# A nanobody on the helical face of a ferritin-like protein

The binder covers a mostly helical surface of a bacterial ferritin-like diiron domain-containing protein. Aromatic and aliphatic side chains fill the middle of this patch, with charged residues and a loop along its edges.

Target sequence: MNTQKVNKILNEIMEYELAGVVRYTHYSLMITGPYRLPIVEFLKEQANESLQHAQQAGEILTGLDGHPSQKIAKIV

Starting nanobody (VHH): QVQLVESGGGLVQAGGSLRLSCAASGFIFSLSVMAWYRQAPGKEREWVAAIDNDKGTTKYADSVKGRFTISRDNAKNTVYLQMNSLKPEDTAVYYCYVVQYGEYWGQGTQVTVSA

Here is the predicted structure of the unmutated complex.
Amino acid sequence: MNTQKVNKILNEIMEYELAGVVRYTHYSLMITGPYRLPIVEFLKEQANESLQHAQQAGEILTGLDGHPSQKIAKIV
Amino acid sequence: QVQLVESGGGLVQAGGSLRLSCAASGFIFSLSVMAWYRQAPGKEREWVAAIDNDKGTTKYADSVKGRFTISRDNAKNTVYLQMNSLKPEDTAVYYCYVVQYGEYWGQGTQVTVSA
């Protein structure tokens, strides 16, 4: 697997993780029930982890002289 | 229509194990965040465990950490709660819970742990 193929995969991972930031944030804001606080906290933690994973993939990508994407994967 | 159906509850002696199942339909299971809650008699419903979508990241309430394991099988649209080293204080109705486009609850399954 050459560097260009690795950098494409790392960009796809980064784009997927950034979509997760949006999706987890959206879920955390949709919950209004009386027992919501623990699951809201969990969702916020997952959003933060997705951001960290995106940054890690991007750092590896740039260390390989790749150009980090500004795209976000499809949010469903 | 979202449906969550719990099963696997019952009577068990302290120190024993049970495995709860939650069969899910009516939503995109692989993108959902799912959880288990429980409600003991006379107490408010409390969160027990949560599991992320396809990544499988889990989190547990301190009272069950190390004894309970949440897992999911996306091919079967099912979430599990493996409960080991059960204590009388684990006695409760256990509810399956999902968040995606709203929050949804199952009808619950009774777990009774005798001394």

Residues are numbered sequentially along each chain, not by an antibody scheme. All structures and binding effects here are model predictions, and experiments might show otherwise. Each variant mutates the baseline, the best binder so far.

## Contacts from CDR2 and CDR3

Asn53→Arg/Lys55→Arg changes CDR2, where Asn53 hydrogen-bonds to target Tyr24, and Lys55 forms a salt bridge with target Glu17 and a hydrogen bond with Ser50. Would predicted binding get stronger?

Result: No, it weakens. Arg53 bonds to target Tyr16 and Tyr24 and takes over Glu17, but sits near the target's positive Arg23. Arg55 finds no stable partner, and CDR1 loses contacts with target Tyr27 and Val76. Charge repulsion may contribute.

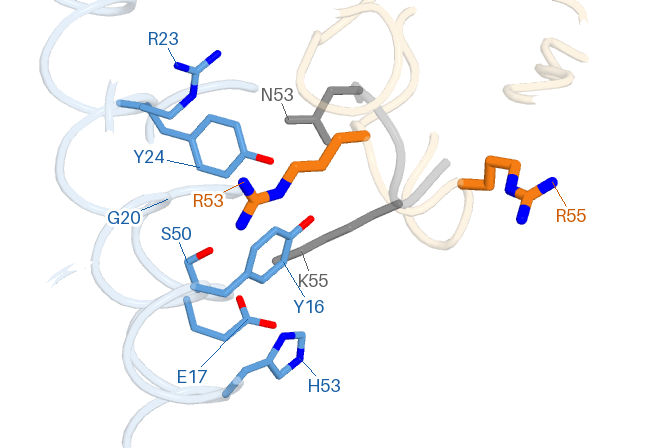
Asn53→Arg/Lys55→Arg near target Tyr16, Glu17, Arg23 and Tyr24, with old side chains gray, new ones orange and target residues blue. Dashes in these pictures mark polar contacts in a single prediction; some don't hold up in repeat predictions, and the text doesn't count them.

Glu103→Tyr replaces a CDR3 residue that hydrogen-bonds to the backbone of target Thr32 and Gly33. Is modelled binding tighter, looser or the same?

Result: Looser, and the binder's placement becomes uncertain. A bulky ring probably cannot reproduce those backbone bonds.

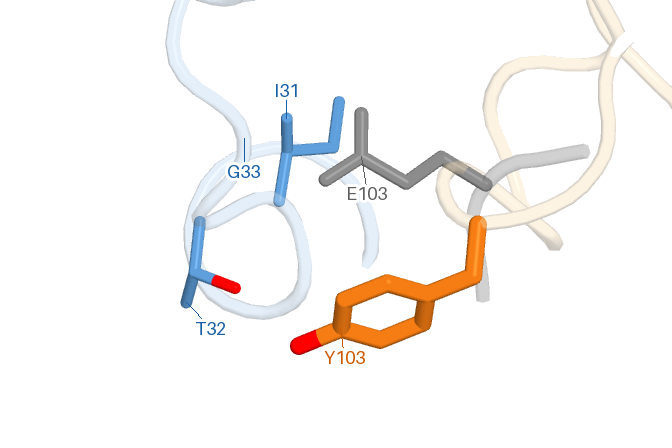
Glu103→Tyr, laid onto the baseline's pose, beside target Ile31, Thr32 and Gly33.

Tyr97→Gly/Gln100→Lys alters two CDR3 residues, which rest on target Ile39 and Tyr27 respectively. Is the binder likely to be stickier?

Result: No, it is predicted to be much less sticky, with no reliable pose. Losing the ring could leave a gap, though the new charge may also matter.

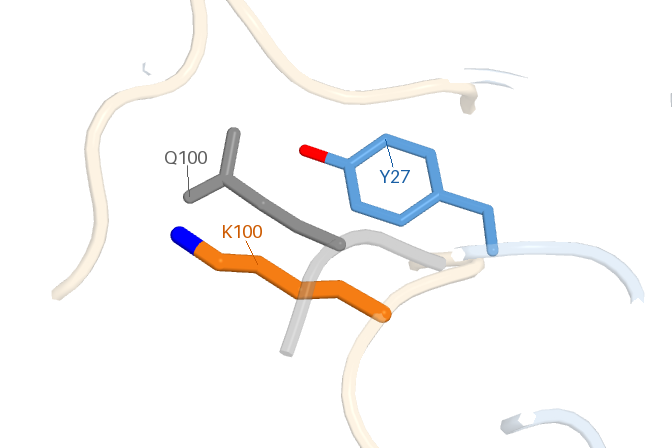
Gln100→Lys beside target Tyr27.

Asp52→Asn/Lys59→Gly changes CDR2. Asp52 hydrogen-bonds to target Tyr24 and lies against Phe42, while Lys59 rests on target Phe42 and forms salt bridges with Glu41 and Glu45. Can this variant out-bind the baseline in the model?

Result: No, it falls short. Asn52 keeps target Phe42 and bonds to Gln46 in place of Tyr24, while Gly59 only grazes Phe42. The missing salt bridges are a plausible cost.

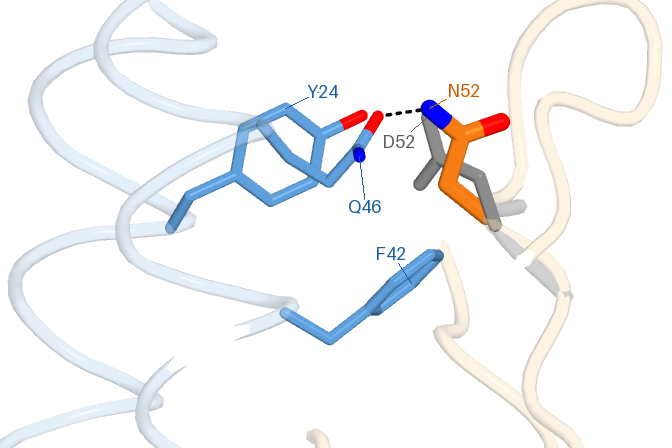
Asp52→Asn with target Tyr24, Phe42 and Gln46.

## The hydrophobic middle and its borders

Val33→Glu/Lys59→Leu replaces a CDR1 valine nestled among target Tyr24, Tyr27, Phe42 and Leu43, along with the lysine paired with target Glu41 and Glu45. Would predicted binding strengthen?

Result: No, it weakens greatly, and no dependable pose emerges. Burying a carboxylate among hydrophobic residues is probably costly, and leucine cannot form salt bridges. Either mutation could be responsible.

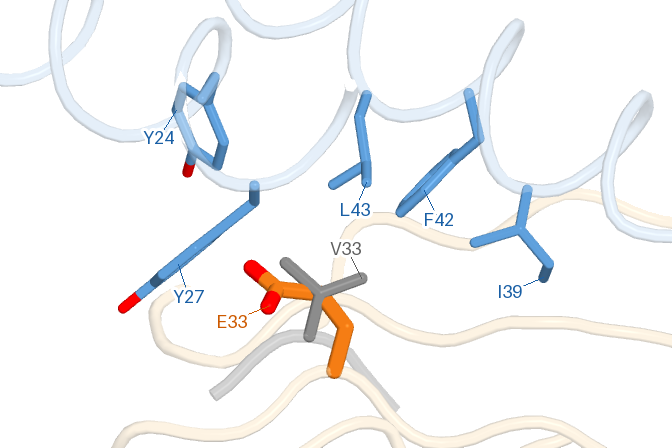
Val33→Glu among target Tyr24, Tyr27, Phe42 and Leu43.

Tyr97→Arg exchanges the ring on target Ile39 for a long, positive side chain. What is the predicted verdict: tighter, looser or unchanged?

Result: Looser, with the pose in doubt. Arginine presumably suits this hydrophobic spot less well than a flat, uncharged ring.

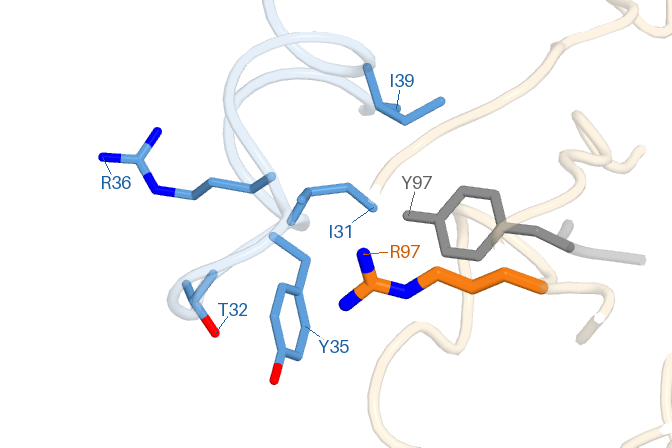
Tyr97→Arg near target Ile31, Tyr35, Arg36 and Ile39.

Asn53→Pro/Asp54→Glu changes the CDR2 residues that hydrogen-bond to target Tyr24 and Tyr16 respectively. Should we expect a stickier binder?

Result: No, predicted binding is about the same. Pro53 only brushes target Tyr24, while Glu54 keeps the Tyr16 bond and adds a salt bridge to Arg23. Elsewhere, binder Lys55 meets target His53, and binder Glu103 loses its bond to target Thr32. Gains and losses may cancel.

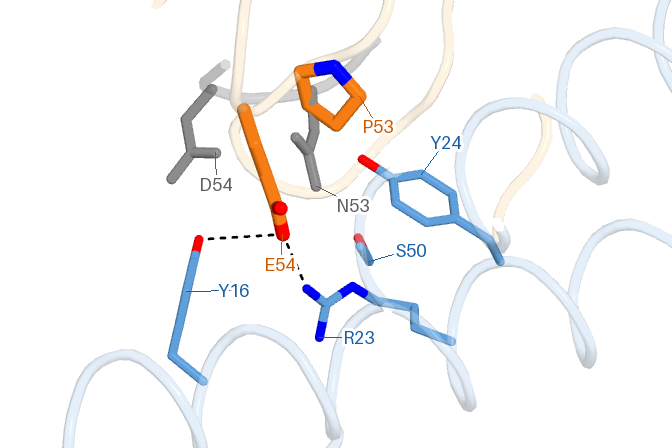
Asn53→Pro/Asp54→Glu with target Tyr16, Arg23 and Tyr24.

Glu103→Asp shortens the side chain bonded to the backbone of target Thr32 and Gly33. Can it beat the baseline's computed binding?

Result: No, it falls short. Asp103 hardly reaches either residue, suggesting that length matters. The binder also loses CDR1 contacts with target Tyr27 and a bond to Tyr24, although CDR2 gains contacts with target Tyr16, Arg23 and His53.

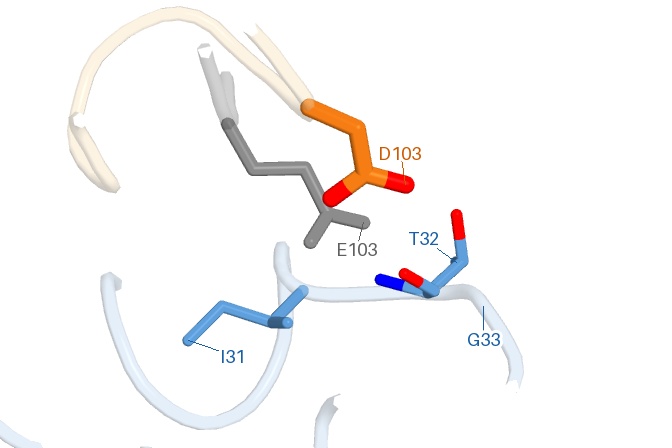
Glu103→Asp beside target Ile31, Thr32 and Gly33.

## Around target Ile39, Phe42 and Gln46

Ala35→Trp/Thr57→Met enlarges a CDR1 residue that grazes target Ile39 and a CDR2 residue lying against target Gln46. Would modelled binding get stronger?

Result: No, it gets far weaker, and the binder has no trustworthy placement. Tryptophan may not fit the alanine's space, but methionine's share is unknown.

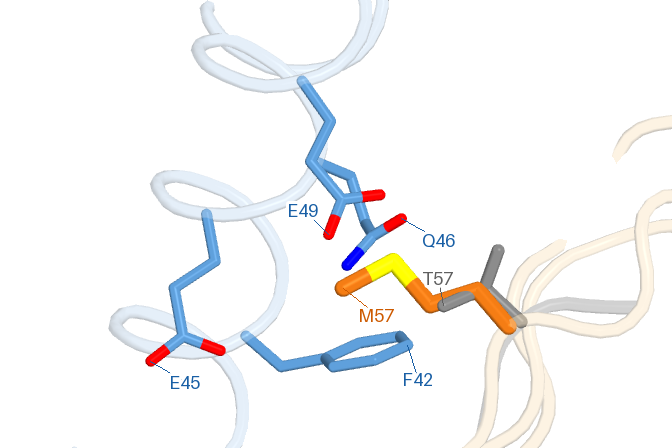
Thr57→Met, laid onto the baseline's pose, near target Phe42, Glu45, Gln46 and Glu49.

Ala35→Leu/Thr58→Asn replaces residues in faint contact with target Ile39 and Phe42 respectively. Is predicted binding tighter, looser or the same?

Result: Much looser, again without a reliable pose. Both variants that enlarge binder Ala35 fare badly, which suggests crowding, though neither changes it alone.

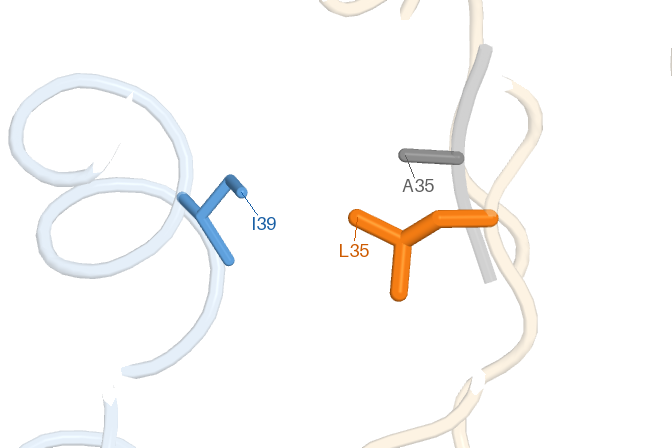
Ala35→Leu beside target Ile39.

Asp52→Asn, on its own, removes the charge from the residue that bonds to target Tyr24 and lies against Phe42. Is the binder likely to be stickier?

Result: Yes, it is predicted to be much stickier, and this variant becomes the baseline. Asn52 hydrogen-bonds to both target Tyr24 and Gln46 and packs against them and Phe42. The binder gains contacts with target Tyr16, Arg23 and His53, while its Asn53 releases Tyr24. A neutral amide, able to donate and accept hydrogen bonds, probably tolerates this aromatic setting better than a carboxylate. The result also points to Lys59→Gly as the liability in the earlier pairing.

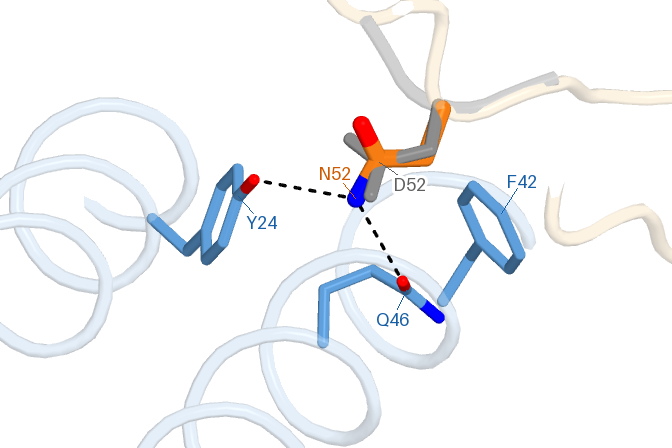
Asp52→Asn alone, with target Tyr24, Phe42 and Gln46.

## CDR3 and the edges of the patch

Tyr97→Ala removes a ring that now only lightly touches target Ile31 and Ile39. Can this variant out-bind the new baseline in the model?

Result: No, it falls far short, and its pose is uncertain. Such light contacts do not explain so large a loss; the ring may also support the binder's own CDR3.

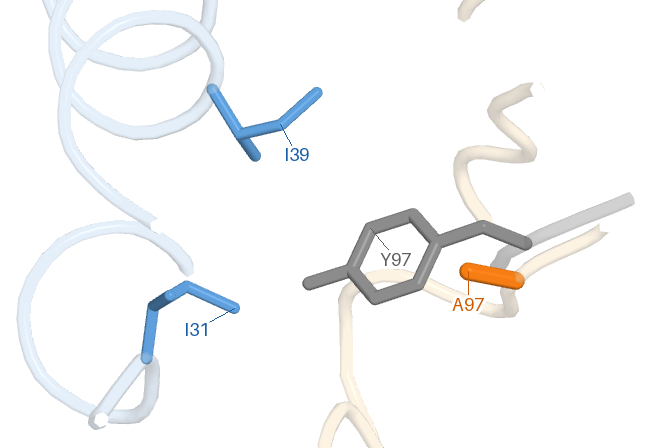
Tyr97→Ala near target Ile31 and Ile39.

Tyr101→Thr/Glu103→Gln changes CDR3, where Tyr101 grazes target Met30, and Glu103 rests on target Ile31 and bonds to the Thr32 backbone. Would predicted binding get stronger?

Result: Yes, it strengthens, and both mutations join the baseline. Gln103 keeps those contacts and adds a hydrogen bond to the side chain of target Thr32. Thr101 still only skims target Met30, and binder Val33 and Gln100 lose their packing on target Tyr27. Glutamine's combination of glutamate's reach and a donor group may explain the gain, but neither mutation is tested alone.

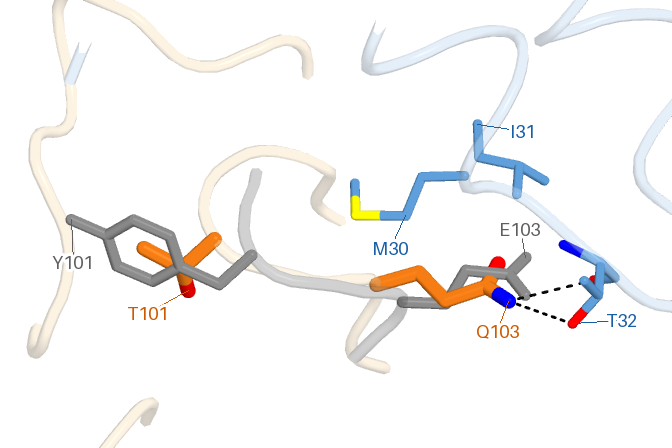
Tyr101→Thr/Glu103→Gln with target Met30, Ile31 and Thr32.

Gly102→Gln adds a side chain where CDR3 brushes target Met30. What is the computed verdict: tighter, looser or unchanged?

Result: Looser. Gln102 makes no lasting target contact, and binder Lys59 stops packing against target Glu45. The loop may need glycine's backbone freedom.

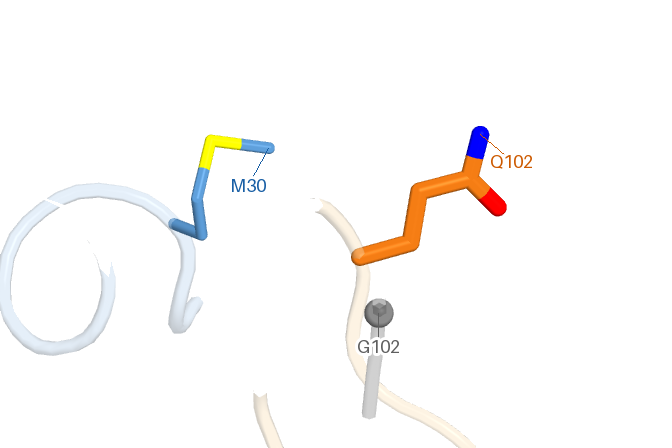
Gly102→Gln beside target Met30.

Asp54→Glu lengthens the CDR2 acid that bonds to and rests on target Tyr16. Should the binder be stickier?

Result: No, predicted binding is essentially unchanged, so Asp54 stays. Glu54 keeps target Tyr16 and adds a hydrogen bond to Tyr24, to no evident benefit. This edge appears to accept either acid.

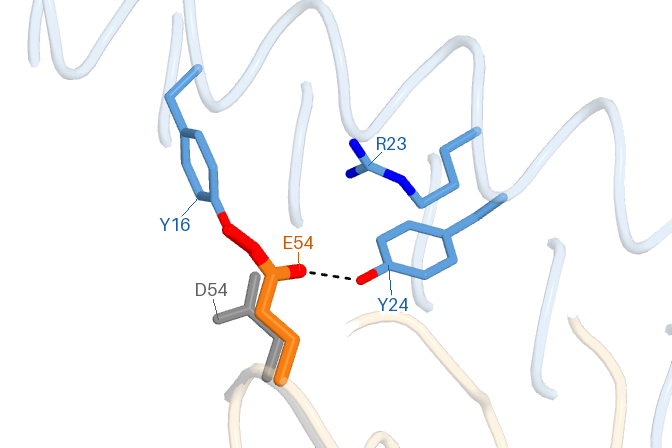
Asp54→Glu with target Tyr16, Arg23 and Tyr24.

Ile28→Val/Tyr97→Ile trims a CDR1 residue on target Val76 and replaces the ring lying against target Ile39. Can it out-bind the baseline in the model?

Result: No, it falls short. Both new residues keep their partners and binder Gln100 regains target Tyr27, but binder Gln103 loses its bond to the side chain of target Thr32. Isoleucine may fill the ring's space poorly, though the valine could also contribute.

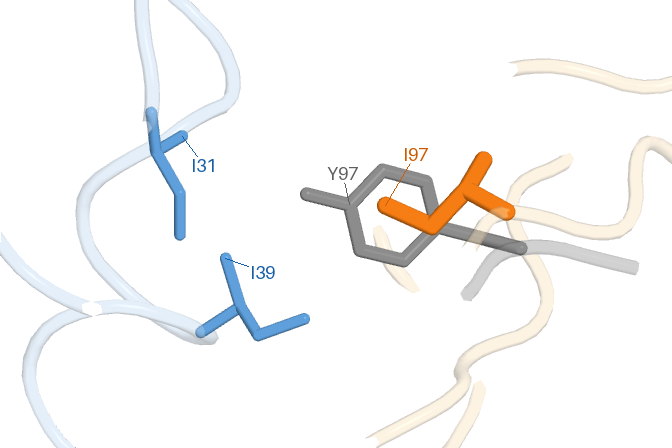
Tyr97→Ile near target Ile31 and Ile39.

## What this target wants from a binder

The best design carries Asp52→Asn/Tyr101→Thr/Glu103→Gln. It is predicted to bind far better than the starting nanobody, and its interface is modelled with confidence.

Final sequence: QVQLVESGGGLVQAGGSLRLSCAASGFIFSLSVMAWYRQAPGKEREWVAAINNDKGTTKYADSVKGRFTISRDNAKNTVYLQMNSLKPEDTAVYYCYVVQTGQYWGQGTQVTVSA

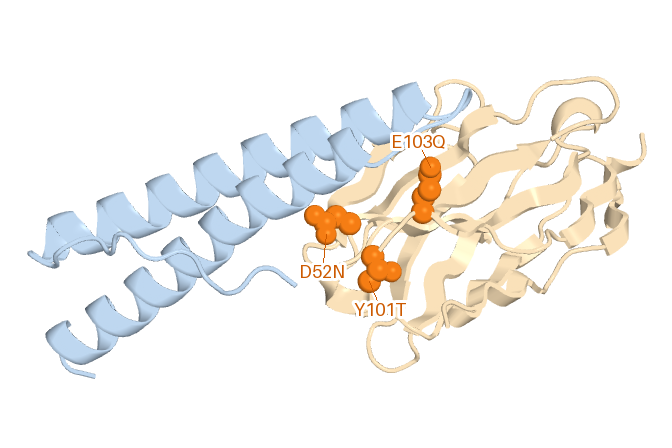
The whole final complex, with the target pale blue, the binder pale orange and the side chains that differ from the start as orange spheres.

The predictions favor uncharged side chains over the middle of the patch. Binder Val33 sits among target Tyr24, Phe42 and Leu43, and binder Val99 covers target Tyr27, Ile31 and Leu43. Tyrosine is preferred at binder position 97, beside target Ile39, where every variant with a replacement does worse. Framework Tyr37, Arg45 and Trp105 surround target Tyr35, and framework Trp47 covers target Pro38, although none of these is varied.

The clearest predicted gain is a neutral amide at binder position 52, linking target Tyr24 and Gln46. Position 103 appears to need a flexible polar side chain long enough to reach target Thr32, with glutamine favored alongside Thr101. At the edges, the models favor keeping binder Lys59 against target Glu41 and Glu45 and binder Lys55 against target Glu17, while either acid serves at position 54.

The predictions argue against removing Lys59 or Tyr97, placing aspartate or tyrosine at 103, and replacing Gly102 with glutamine. On weaker evidence from paired mutations, they also discourage a charge at 33, bulk at 35 and a positive residue at 53, close to target Arg23.